Engineer: The target is the phospholipid-binding protein from Mycoplasmopsis meleagridis.

Target sequence: MKITNYDYEITSNCFYEENSHTFLKNSAINTKGERFISFDLKWTKIKDAKSYALVLIDYEASRVIGQAFVHWIVANIKQNYLELGANINNKNIIQGLNSTVEGASDNRKGTIIECVPGGFKNNADKAADFFPPMPPDDRHLYTVKIYALDIEKINLENGYHLSELYEEMHNHIITEFETHFWFNPEGDK

Starting minibinder sequence: MSRSLPAAVFEMINIWLTAESDEARRRARRVYDDFMADPEASDKDRRKLAFFYRLHLDLLAARSQ

Analyst: All structures and binding effects here are computed rather than measured.

Engineer: The first trial makes the binder edits F10V, I13K and F52L. Phe10 rests on target Ile113, Val116 and Phe120, Ile13 on target Phe120, Phe131 and Met134, and Phe52 on target Met134 and Pro185. Is binding preserved, improved or reduced?

Analyst: Greatly reduced, the prediction says, with no reliable pose. A likely cause is lysine's charge among hydrophobic side chains, though the other edits also remove packing surface. The starting design remains the baseline.

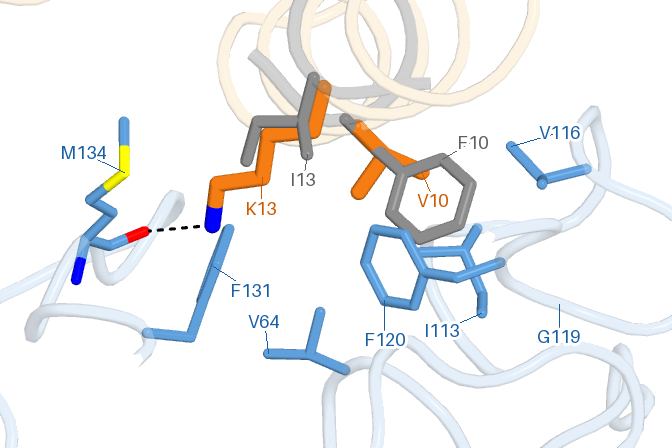
F10V and I13K near target Val116, Phe120, Phe131 and Met134, with old side chains gray, new ones orange and target residues blue. Here and below, any dashes link polar atoms that lie close in one sampled model; some don't hold up in repeat predictions, and the text doesn't count them.

Engineer: Imagine the baseline with L5A, I13S and R63E. Leu5 grazes target Pro136, Ile13 occupies that hydrophobic patch, and Arg63 meets target Glu34. How would affinity compare?

Analyst: Predicted affinity is lower, and the pose is uncertain. Serine may leave the patch underfilled, while glutamate could repel target Glu34.

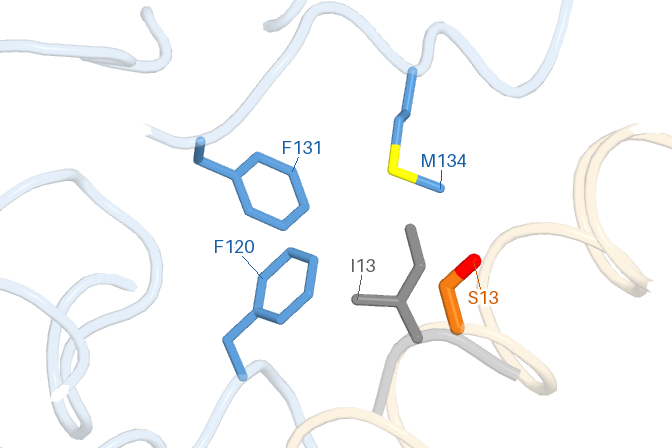
I13S beside target Phe120, Phe131 and Met134.

Engineer: In the binder's third helix, Phe52 touches target Met134 and Pro185, Leu59 target Thr31 and Phe36, and Ala62 target Gly33. Do F52L, L59F and A62I do anything to binding?

Analyst: Yes, they are predicted to weaken it. No dependable pose emerges, so crowding by the larger residues at 59 and 62 is only a possibility.

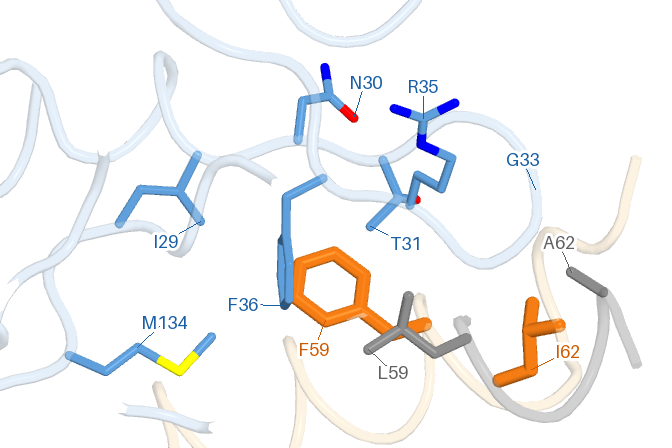
L59F and A62I near target Thr31, Gly33 and Phe36.

Engineer: Next come P6V, F10I and K44E. Pro6 contacts target Ile112, Pro136 and Asp137, Phe10 target Ile113, Val116 and Phe120, and Lys44 target Glu186. Is binding preserved, improved or reduced?

Analyst: Improved in the prediction, so this becomes the baseline. The binder shifts: Val6 meets target Val64, Ile10 keeps target Val116 and Phe120, and Glu44 has no lasting partner. Binder Trp16, Leu17 and Phe51 gain contacts, while Phe52 and Leu59 lose some. The branched side chains may seat the first helix better, but no edit is isolated.

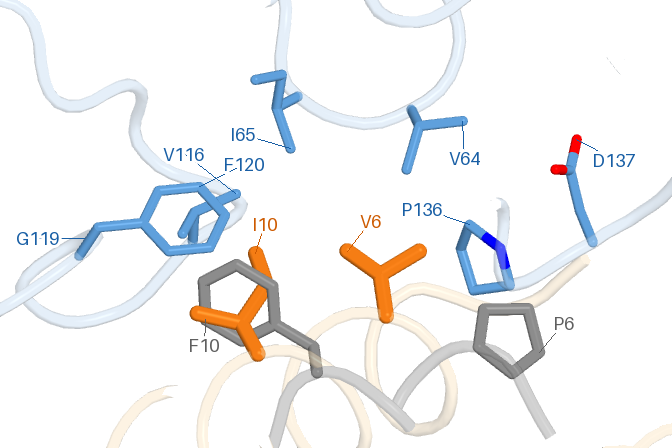
F10I and P6V near target Val64, Val116, Phe120 and Pro136.

Engineer: Suppose the baseline takes R3W, N14E and F52I. Arg3 touches target Cys115, Asn14 hydrogen-bonds to the backbone of target Gly119 and Lys121, and Phe52 lies against target Met134. How would affinity compare?

Analyst: Computed affinity is lower. In a shifted pose, Ile52 keeps target Met134, Trp3 has no stable contact, and Glu14 only brushes the target loop. Losing asparagine's hydrogen bonds probably contributes.

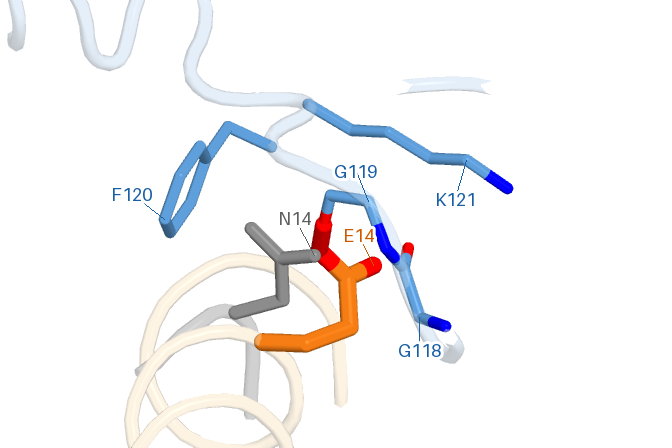
N14E beside target Gly118, Gly119, Phe120 and Lys121.

Engineer: Do N14D, F51Y and R63N affect binding at all? Asn14 bonds to that loop, Phe51 contacts target Pro185 and Glu186, and Arg63 target Gly33 and Glu34.

Analyst: Yes, modelled binding weakens sharply. Asp14 keeps the bond to target Lys121 but loses Gly119, Tyr51 keeps only target Pro185, and Asn63 retains its neighbours. Aspartate matches asparagine's size but lacks its hydrogen-bond donor, which may explain part of the loss.

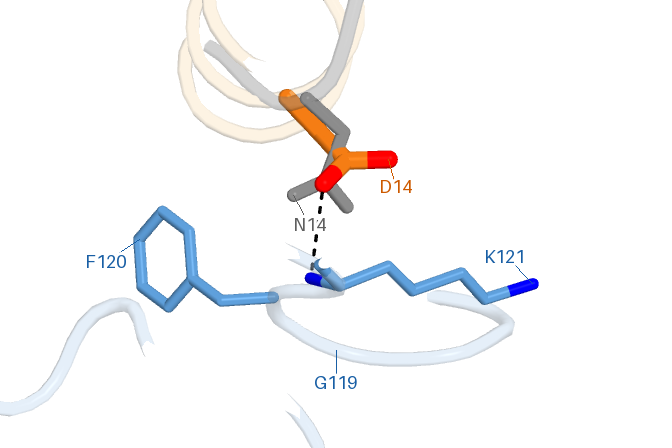
N14D beside target Gly119, Phe120 and Lys121.

Engineer: Binder Ile13 sits on target Phe120, Phe131 and Met134, Leu59 on target Phe36, and Arg63 on target Gly33 and Glu34. Is binding preserved, improved or reduced following I13R, L59Y and R63S?

Analyst: Predicted binding is much reduced. Arg13 bonds to the backbone of target Met134 but loses Phe131, Tyr59 adds target Thr31 and Glu34, and Ser63 makes only glancing contact. The binder moves, costing Ile10 its packing and Asn14 its bond to target Gly119. Accommodating a long, charged residue plausibly displaces the first helix.

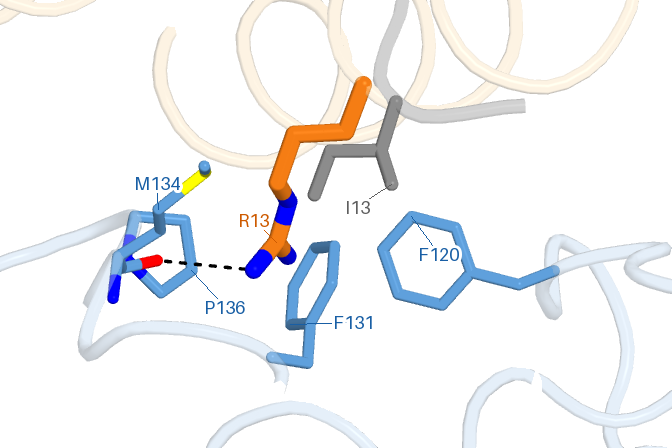
I13R among target Phe120, Phe131, Met134 and Pro136.

Engineer: Picture a version with L17F, L59E and A62E. Leu17 touches target Thr100 and Asn122, Leu59 covers target Phe36, and Ala62 skims target Thr31. How would affinity compare?

Analyst: Expected affinity is far lower, without a trustworthy pose. Glutamate is probably a poor partner for target Phe36, and phenylalanine may be too bulky at 17.

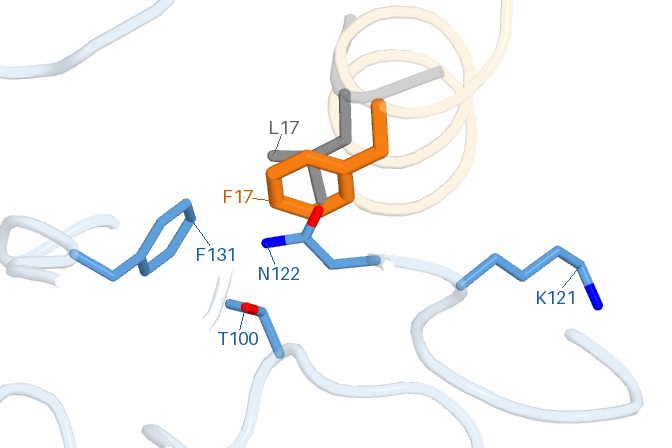
L17F near target Thr100, Lys121, Asn122 and Phe131.

Engineer: Do V9A, W16Y and A62N change binding? Val9 rests on target Pro136, Trp16 on target Thr31 and Phe36, and Ala62 just reaches target Thr31.

Analyst: Yes, they strengthen predicted binding and join the baseline. Ala9 keeps target Pro136, Tyr16 keeps target Phe36, and Asn62 brushes target Asn30 and Thr31. Binder Phe52 gains target Pro136 and Leu55 gains target Met134, though Arg63 loses target Gly33. Smaller residues at 9 and 16 may let the third helix settle closer.

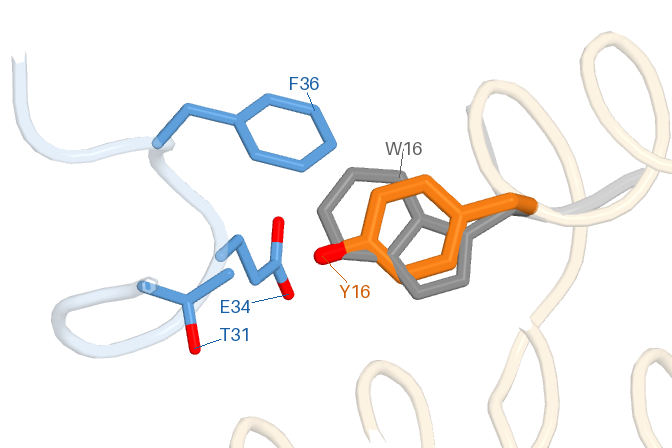
W16Y beside target Thr31, Glu34 and Phe36.

Engineer: Now take R3V, N14W and Y16W. Arg3 contacts target Ile112, Asn14 bonds to target Gly119 and Lys121, and Tyr16 meets target Phe36. Is binding preserved, improved or reduced?

Analyst: Heavily reduced in the prediction, with no convincing pose. Earlier baselines accommodate Trp16, so suspicion falls more on Trp14, whose large ring is unlikely to reproduce asparagine's bonds.

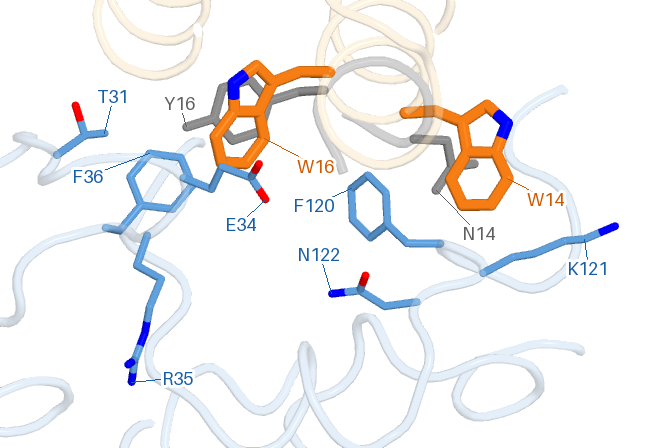
N14W and Y16W near target Phe36, Phe120 and Lys121.

Engineer: Imagine I13Q, N62K and R63N. Ile13 fills the patch around target Phe131, Asn62 grazes target Asn30 and Thr31, and Arg63 touches target Glu34. How would affinity compare?

Analyst: Computed affinity is far lower, and the placement is unresolved. Glutamine is uncharged, hinting that polarity alone may be unwelcome at 13, though the other edits could contribute.

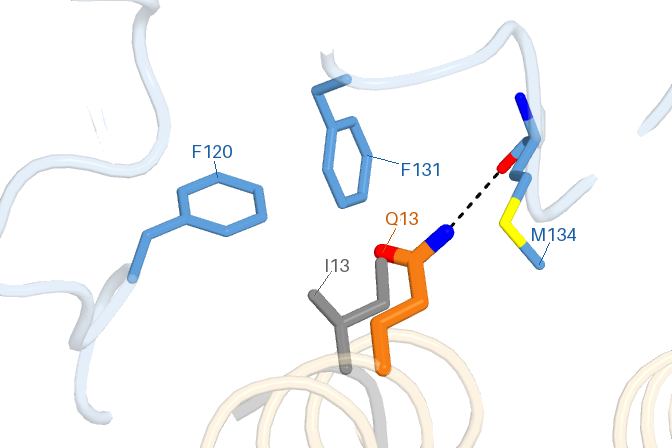
I13Q beside target Phe120, Phe131 and Met134.

Engineer: Binder Thr18 lies against target Lys121, Leu59 against target Phe36, and Asn62 lightly against target Asn30 and Thr31. Do T18E, L59Y and N62Y do anything to binding?

Analyst: Yes, they greatly weaken modelled binding. The tyrosines might crowd the target loop around Thr31, but there is no reliable pose to confirm that.

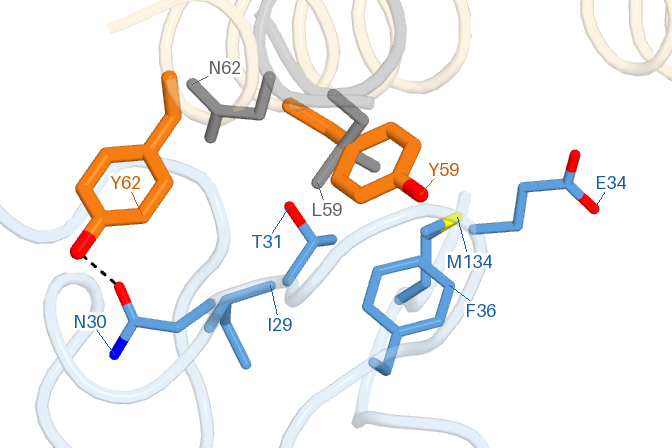
L59Y and N62Y near target Asn30, Thr31, Glu34 and Phe36.

Engineer: Is binding preserved, improved or reduced following A7D, N14G and F51Y? Ala7 touches target Cys115, Asn14 holds the target backbone at Gly119 and Lys121, and Phe51 meets target Glu186.

Analyst: Predicted binding is sharply reduced, with the pose in doubt. Glycine removes the bonding side chain and tends to destabilize helices, and either could matter here.

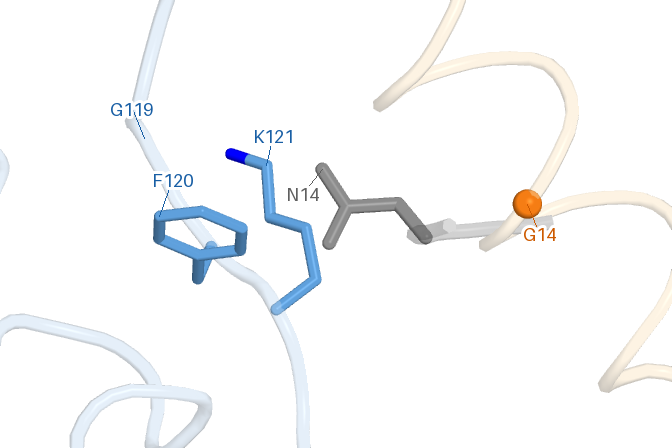
N14G laid onto the baseline's pose, beside target Gly119, Phe120 and Lys121.

Engineer: Consider I10S, Y16L and R63Q. Ile10 contacts target Val116 and Phe120, Tyr16 target Phe36, and Arg63 target Glu34. How would affinity compare?

Analyst: Expected affinity is much lower, and no credible pose appears. Serine probably gives up hydrophobic packing, while leucine removes an aromatic partner for target Phe36.

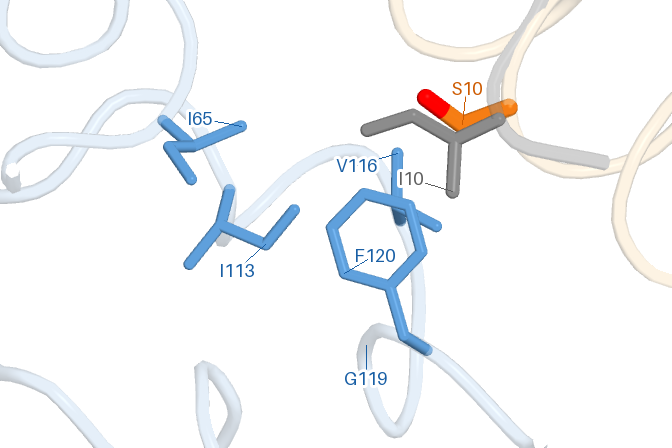
I10S laid onto the baseline's pose, near target Ile113, Val116 and Phe120.

Engineer: Do A7D, L55M and H56M affect binding? Ala7 touches target Cys115, Leu55 rests on target Met134, and His56 has no consistent target contact.

Analyst: Yes, predicted binding strengthens, making this the baseline. Met55 keeps target Met134, while Asp7 and Met56 make no lasting contact. Binder Leu5 gains target Asp137, Ile10 gains target Gly118, and Asn62 hydrogen-bonds to target Thr31. Flexible methionine may ease the fit, but contacts at the edited positions don't explain the gain.

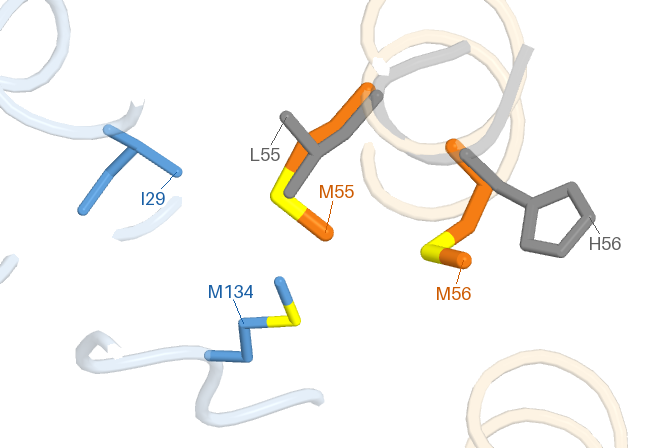
L55M and H56M with target Ile29 and Met134.

Engineer: Binder Thr18 contacts target Lys121, Arg47 forms a salt bridge with target Glu186, and Arg63 meets target Glu34. Is binding preserved, improved or reduced following T18N, R47V and R63I?

Analyst: Greatly reduced in the prediction, with no dependable pose, so the baseline stays. Removing both arginines likely sacrifices attraction to the target's glutamates.

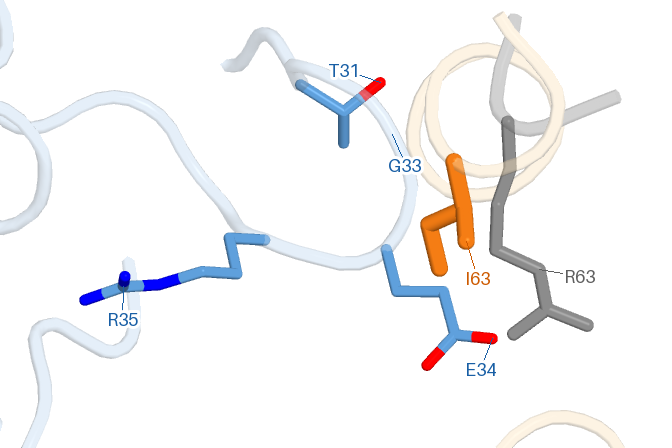
R63I laid onto the baseline's pose, near target Gly33 and Glu34.

Engineer: Which design is best overall?

Analyst: The one carrying P6V, A7D, V9A, F10I, W16Y, K44E, L55M, H56M and A62N. It is predicted to bind far better than the start, with a confidently modelled interface.

Final sequence: MSRSLVDAAIEMINIYLTAESDEARRRARRVYDDFMADPEASDEDRRKLAFFYRMMLDLLANRSQ

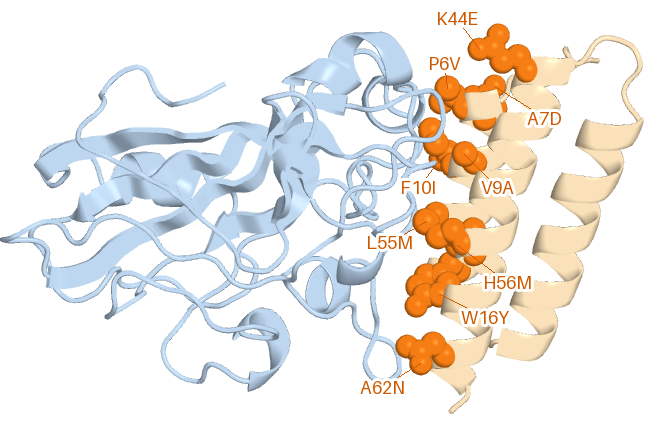
The whole final complex, with the target pale blue, the binder pale orange and side chains that differ from the start as orange spheres.

Engineer: What does this target want from a binder?

Analyst: Because the edits come in groups, each preference is an inference. On the binder's first helix, the predictions favor isoleucines at 10 and 13 against target Phe120, with Ile13 also covering target Phe131 and Met134. Asn14 supplies a compact amide for the backbone of target Gly119 and Lys121. Around them sit valine at 6, a small residue at 9, tyrosine at 16 against target Phe36, and leucine at 17.

On the third helix, they favor hydrophobic Phe52 and Met55 over target Met134, Leu59 on target Phe36, and Asn62 bonding to target Thr31. Arginines at 47 and 63 face target Glu186 and Glu34, and Phe51 also rests on that Glu186.

The predictions argue against polar or charged residues at 13, serine at 10, replacing Asn14 or either of those arginines, aromatic or acidic residues at 59, and bulky ones at 62.